Designing a minibinder against a phosphatidylethanolamine-binding protein

The target is a phosphatidylethanolamine-binding protein from Bdellovibrionota. The site consists mostly of loops, with a few strand residues, and is rich in proline and aliphatic side chains.

Target sequence: MRLWTDAISDSGYFDPRYTCDIDNSSPELRWGEPPPETAGFALIADDPDALGGTLTHWVIYNIPKAVSHLPAGIPPQDSLPIGIKQGINSFGKLGYAGPCPPRKDSPHRYQFRLFALSLLPVLPSRLTAEQLVSVLKEYVILETTITGLYQRQVERAG

Starting minibinder, 64 residues: MTKEEKEDAENDELADKVSNYIVDFIRDGSEKAKKDYKLIKKFVEPNKEVLERAMEKAKEKLRQ

The two are predicted to dock like this:
């Protein structure tokens, strides 16, 4: 199973458009070649390099098998058409929050983790990443991850 | 059931759901119906078969 996005450059860096520094909107993601027994997908975006542990930036799930991409600019709604749902990120908000590491930090790794699932259980919207993984882990056939780096510019002179 | 038959059934099920958004867009025409249809179209556009089938299903539903 392959996952890709134009939001991560050939150098491996995140396009600032999808970060807190510009539009703070979700990028387009595309995938293909899921395992044959796949019933659908879930996706979690996170930052494992955050102080105090992994921060979740995006929880989106109940994606039908016939859907093979996420368009850019998904709105911060708990319920999307065709039953797709979004959960609560580590900032207490629905949907996508872009990379926003401290300005003094070295680049953080931001991961998009796509899960191919053997079964789509009936789930409410607004789950946290931990709640979602707890229910889905026995149904995960395959996980594919892509990683982008992001570092904010340091404020210069005032 | 073959892999191809399974994928066809999954595409058909999704197309049926998408067709309801098309019907709502045409019959209701509210700002919500327009926004919902625009969003779902973005999700399914790469799967041309689903979108085409959804349009045919919507035509049938609108004749009723």
């Amino acid at each position: 199973m392959r996952l890709w996005t134009d939001a991560i450059s050939d150098s491996g860096y995140f396009d600032p458009r999808y970060t807190c520094d510009i539009d703070n909107s979700s990028p387009e993601l595309r995938w293909g070649e899921p395992p044959p027994e796949t019933a659908g997908f879930a996706l979690i975006a996170d930052d494992p390099d955050a102080l105090g542990g992994t921060l979740t930036h995006w929880v989106i799930y109940n994606i039908p098998k016939a859907v093979s991409h996420l368009p850019a600019g998904i709105p911060p709604q708990d319920s999307l058409p065709i039953g797709i749902k979004q959960g609560i990120n580590s900032f207490g908000k629905l949907g996508y929050a872009g990379p926003c590491p401290p300005r003094k930090d070295s680049p953080h790794r931001y991961q998009f983790r796509l899960f191919a699932l053997s079964l789509l259980p009936v789930l409410p919207s607004r789950l946290t990443a931990e709640q979602l993984v707890s229910v889905l882990k026995e149904y995960v056939i395959l996980e594919t991850t892509i990683t982008g780096l992001y570092q904010r510019q340091v404020e210069r002179a005032g | 059931m073959t892999k191809e038959e399974k994928e066809d059934a999954e595409n058909d099920e999704l197309a049926d759901k998408v067709s309801n958004y098309i019907v709502d867009f045409i019959r209701d025409g509210s700002e919500k119906a327009k926004k919902d249809y625009k969003l779902i179209k973005k999700f399914v556009e790469p799967n041309k078969e689903v979108l085409e089938r959804a349009m045919e299903k919507a035509k049938e539903k609108l004749r009723q």

All structures and binding effects described here are computed, not measured.

The starting design is the first lead. From its first helix, Leu14 and Tyr21 reach the region around target Ile82. From its second, Leu39, Ile40, Lys42 and Phe43 cover a patch that includes target Pro71 and Pro81, while Pro46, in the following loop, meets target His69.

1. L14E and F43L are made together. Binder Leu14 rests on target Ala66 and Ile82, and Phe43 on target Leu70, Pro71, Ile74 and Ile84. The pair is predicted to diminish binding and is dropped. No reliable bound structure emerges. A charge against nonpolar surface could be costly, as could losing the ring, but this trial cannot separate the two.

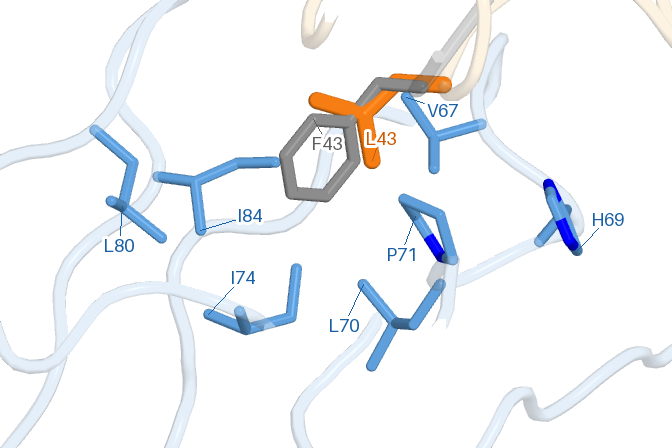
F43L near target Leu70, Pro71, Ile74 and Ile84, with the old side chain in gray, the new one in orange and target residues in blue. Here and below, any dashes link polar atoms that lie close in one sampled model; only those that persist from model to model count as bonds in the text.

2. F43L alone replaces the ring that lies against target Leu70, Pro71, Ile74 and Ile84. It is predicted to be neutral, so the current lead stands. Leucine retains only Pro71 and Ile84, while binder Asp36 gains target Pro81 and binder Leu39 gains target Leu80, perhaps in compensation. This points to L14E as the likely liability in trial 1.

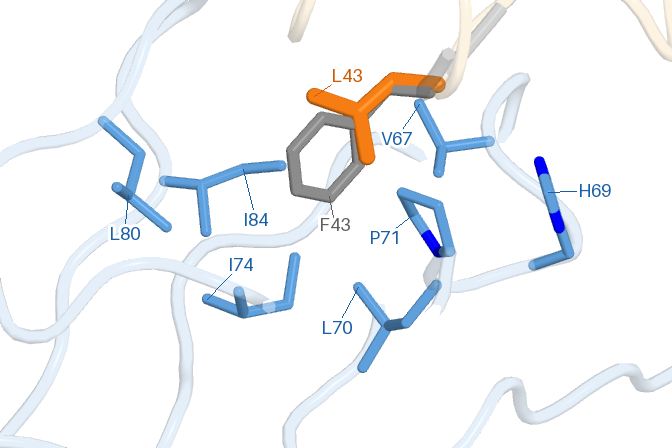
F43L among target Leu70, Pro71, Ile74, Leu80 and Ile84.

3. F43V puts a short, branched side chain where the ring meets that same nonpolar patch. The variant underperforms in silico and is discarded. It cannot be placed on the target with confidence. Since leucine is tolerated, valine may lack the necessary reach, and it is also less favorable in a helix.

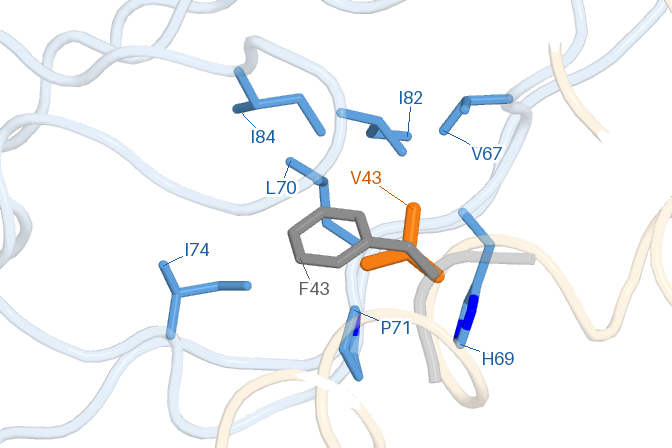
F43V with target Leu70, Pro71, Ile74 and Ile84.

4. L14M lengthens the binder side chain that contacts target Ala66 and Ile82. Predicted binding is essentially unchanged, and leucine stays. Methionine keeps those contacts and extends to target Pro64. The cost of ordering a flexible chain may offset the added contact.

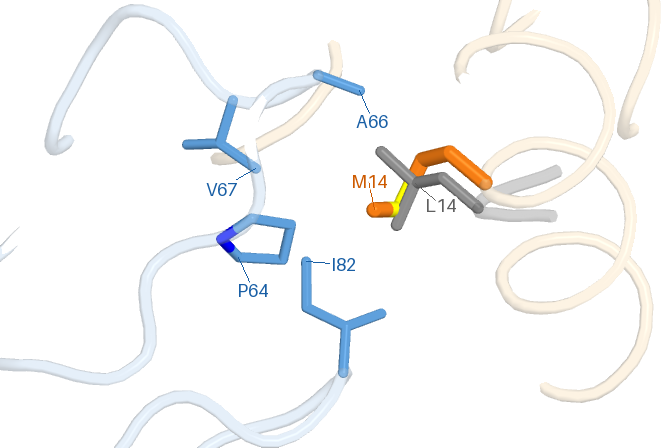
L14M beside target Pro64, Ala66, Val67 and Ile82.

5. K17I and V18Y alter neighbors in the binder's first helix, each of which only grazes target Ile82. The combination is predicted to be deleterious and is not kept. There is no dependable model of the complex to inspect. Tyrosine may be too bulky for position 18, although the loss of lysine could also matter.

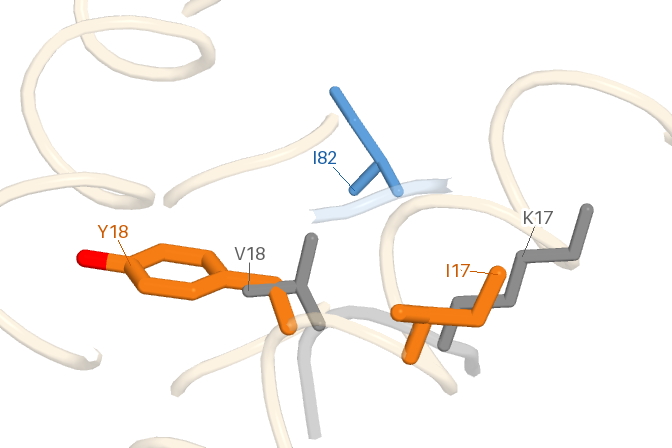
K17I and V18Y near target Ile82.

6. K42R and V44L both fall in the second helix. Binder Lys42 lies against target Pro71 and hydrogen-bonds through its backbone to target His69, whereas Val44 has no persistent contact. The pair is predicted to boost binding, and both substitutions enter the current lead. Arg42 preserves the lysine's interactions, and Leu44 brushes target Ala66 and Val67. Binder Asp36 and Phe43 gain target Pro81 and Leu80, respectively, while binder Leu14 loses target Ala66. The helix may settle more snugly, but neither substitution can be credited alone.

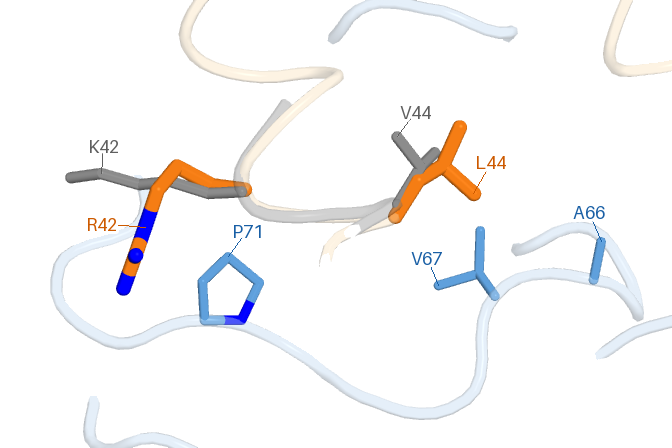
K42R and V44L with target Ala66, Val67 and Pro71.

7. V18F places an aromatic ring where the binder's valine lightly touches target Ile82. It is predicted to diminish binding sharply and is rejected. The ring finds no lasting target contact, and binder Phe43 loses target Leu80. Together with trial 5, this suggests that a large side chain here disturbs the arrangement of the helices.

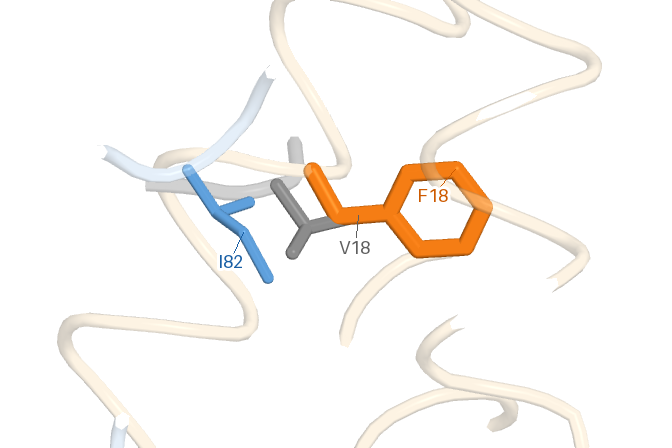
V18F near target Ile82.

8. K6V changes a residue early in the first helix that has no regular contact with the target. The substitution is predicted to be neutral and is not adopted. Valine also stays clear of the target, which probably explains the lack of effect.

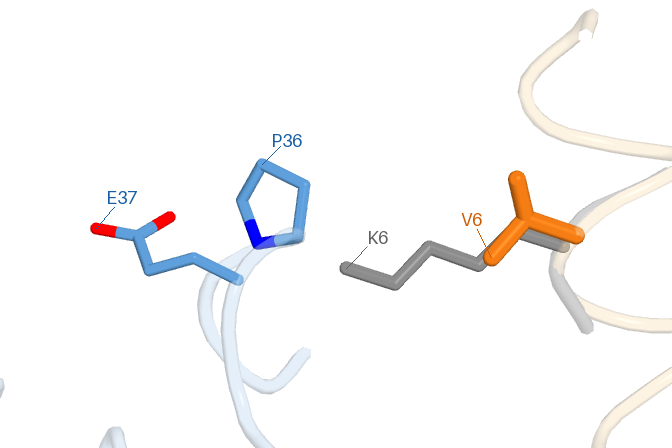
K6V shown with target Pro36 and Glu37.

9. N11K is paired with I40F. Binder Asn11 skims target Ala66, and Ile40 sits on target Pro81 and Ile82. This variant underperforms by a wide margin in silico and is set aside. Lys11 makes no stable contact, while Phe40 keeps the isoleucine's partners. Binder Tyr21 loses both its packing against target Pro81 and its hydrogen bond to the target Ile82 backbone, and binder Leu14 trades Ile82 for Ala66. The larger ring may push the first helix away, though N11K could contribute.

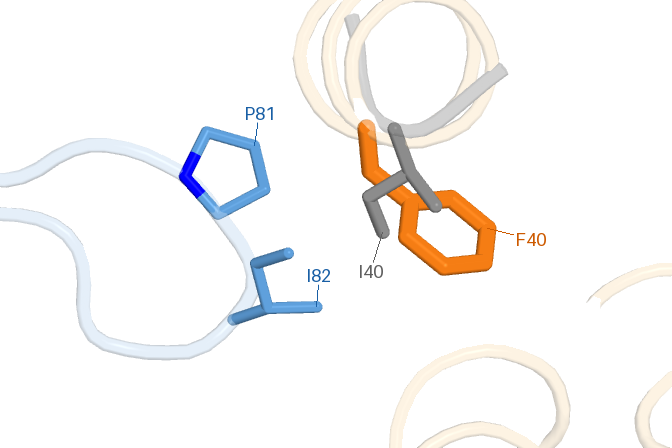
I40F against target Pro81 and Ile82.

10. I40N and P46S introduce polar side chains where binder Ile40 covers target Pro81 and Ile82 and binder Pro46 meets target His69. The pair is predicted to be strongly deleterious, and the current lead is retained. No trustworthy binding arrangement is found. Loss of nonpolar packing at either position, or both, is a plausible cause.

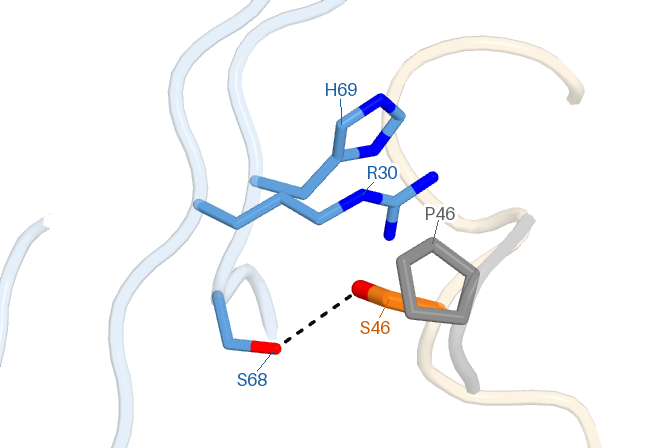
P46S near target Arg30, Ser68 and His69.

11. I40G removes the binder side chain resting on target Pro81 and Ile82. It is predicted to diminish binding and is not carried forward. Glycine scarcely reaches Pro81, although binder Phe43 and Leu44 now contact target Ile82. Those gains apparently cannot repay the missing packing, and glycine may also loosen the helix.

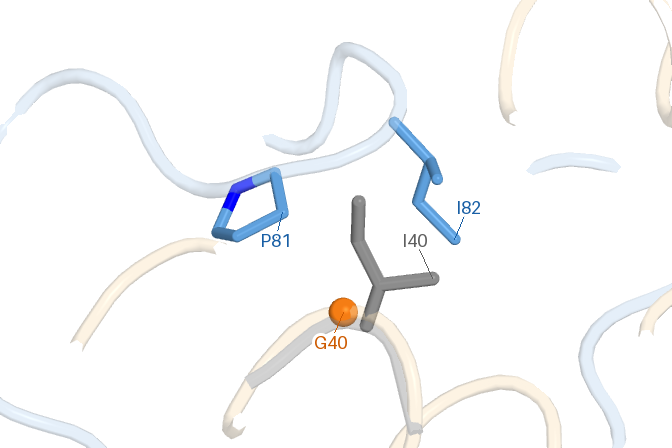
I40G beside target Pro81 and Ile82.

12. I40V trims one methyl group from the same isoleucine over target Pro81 and Ile82. The variant outperforms the current lead in silico and replaces it. Valine holds both target residues, and binder Leu44 gains target Ile82. Position 40 seems to favor a compact nonpolar group, which lets a neighbor approach, as glycine does, without giving up its own packing.

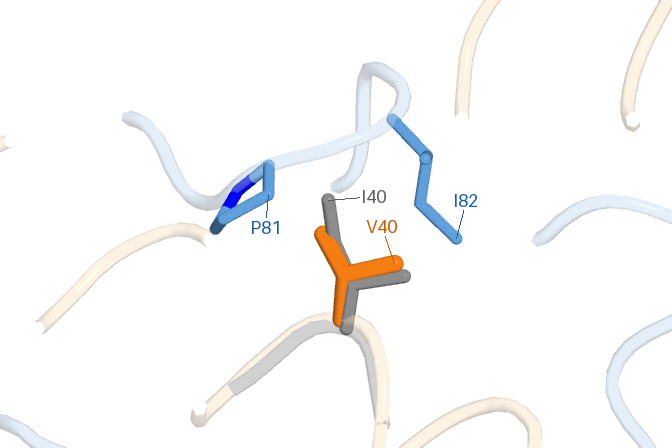
I40V beside target Pro81 and Ile82.

13. F43L is made in the current lead, where binder Phe43 contacts target Leu70, Pro71, Ile74, Leu80 and Ile84. The predicted effect is neutral, and phenylalanine remains. Leucine again keeps only Pro71 and Ile84, and a hydrogen bond from binder Lys35 to target Gln77 disappears. The contacts do not explain why these losses cost so little, unless the retained ones matter most.

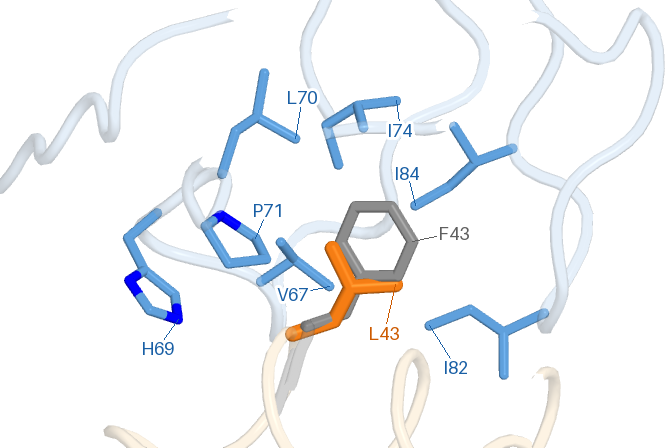
F43L among target Leu70, Pro71, Ile74 and Ile84.

14. L14F enlarges a binder residue whose packing is now limited to target Ile82. It is predicted to be beneficial and joins the current lead. Phenylalanine spans target Pro64, Ala66 and Ile82, while binder Leu44 gives up Ile82. Methionine reaches the same residues without benefit in trial 4, so a broad, rigid ring may cover them better, although the two trials start from different leads.

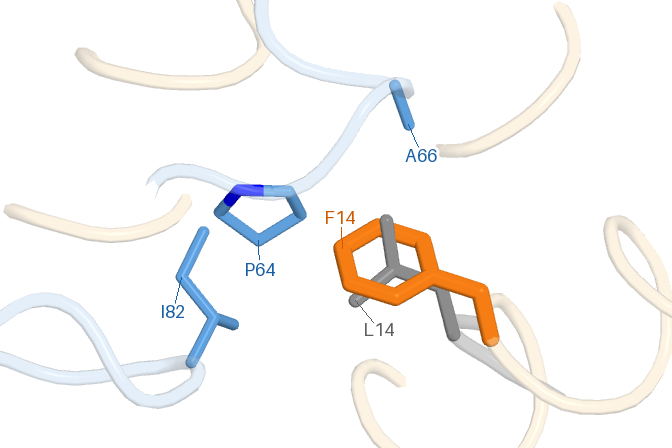
L14F with target Pro64, Ala66 and Ile82.

15. Y21L comes with P46V. Binder Tyr21 lies on target Pro81 and Ile82 and hydrogen-bonds to the Ile82 backbone, while binder Pro46 contacts target His69. The pair underperforms in silico and is dropped. Leu21 keeps only the packing against Ile82, and Val46 still meets His69. Binder Glu45 now also presses on His69 and sits close to target Glu28. The lost tyrosine interactions and repulsion between the glutamates are both possible causes.

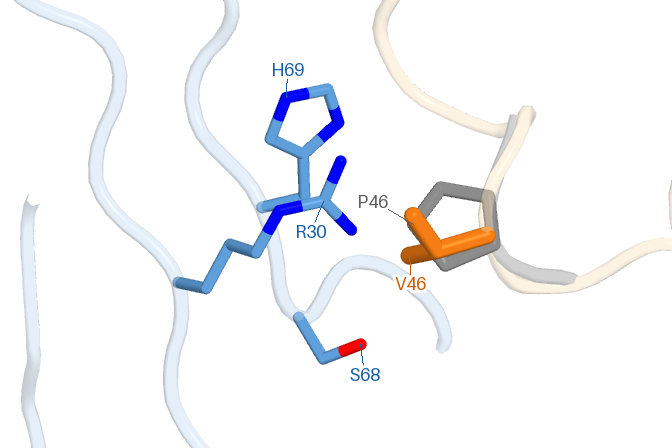
P46V near target Arg30, Ser68 and His69.

16. E45P changes a binder loop residue that has only glancing contact with target His69. It is predicted to diminish binding greatly and is rejected. Pro45 has no sustained target contact. Binder Phe43, Leu44 and Pro46 lose target Leu80, Ala66 and His69, respectively, although binder Phe14 gains target Val67. Proline restricts the backbone and lacks an amide hydrogen, so it probably distorts the turn out of the second helix.

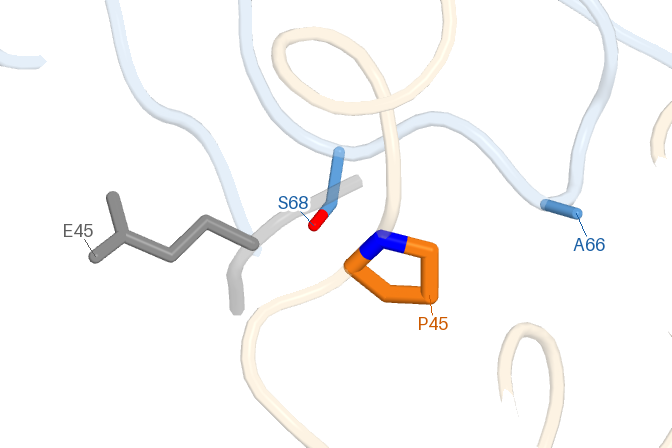
E45P near target Ala66 and Ser68, with the old binder superimposed on the new pose.

The best design is the lead from trial 14, carrying L14F, I40V, K42R and V44L. It far outperforms the starting design in silico, and its interface is predicted with confidence.

Final sequence: MTKEEKEDAENDEFADKVSNYIVDFIRDGSEKAKKDYKLVKRFLEPNKEVLERAMEKAKEKLRQ

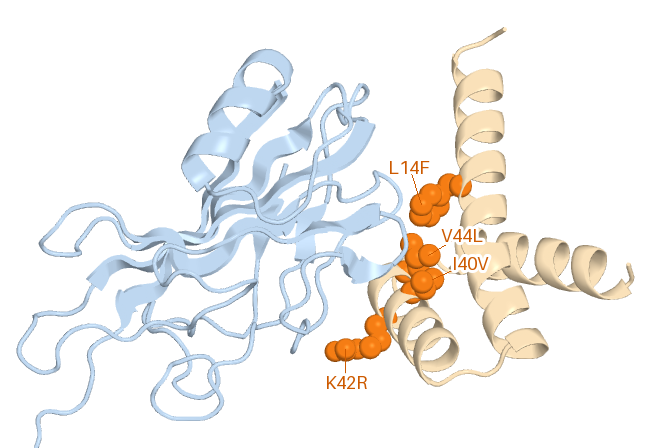
The final complex, with the target in pale blue, the binder in pale orange and side chains that differ from the start as orange spheres.

The predictions favor a binder that covers this nonpolar site with side chains of well-matched size. On the first helix, they favor phenylalanine at position 14, across target Pro64, Ala66 and Ile82, and keeping Tyr21 with its hydrogen bond to the target backbone. On the second, position 40 does best with valine against target Pro81 and Ile82, with binder Asp36 and Leu39 also touching Pro81. Position 43 needs a sizable hydrophobic group, phenylalanine or leucine, that reaches target Pro71 and Ile84.

Binder Arg42 and Leu44 are favored as a pair. In the final model, Arg42 engages target His69 and Pro71 and hydrogen-bonds to the backbone of target Ala72, while Leu44 rests on target Ala66. In the binder's loop, Pro46 meets target His69 and Asn47 hydrogen-bonds to the target Ala66 backbone.

The predictions disfavor an aromatic ring at binder position 18, glycine at 40, valine at 43, proline at 45 and probably a negative charge at 14. Bulky or polar residues at 40 and replacements for Tyr21 or Pro46 also look unfavorable, though that evidence comes only from paired substitutions.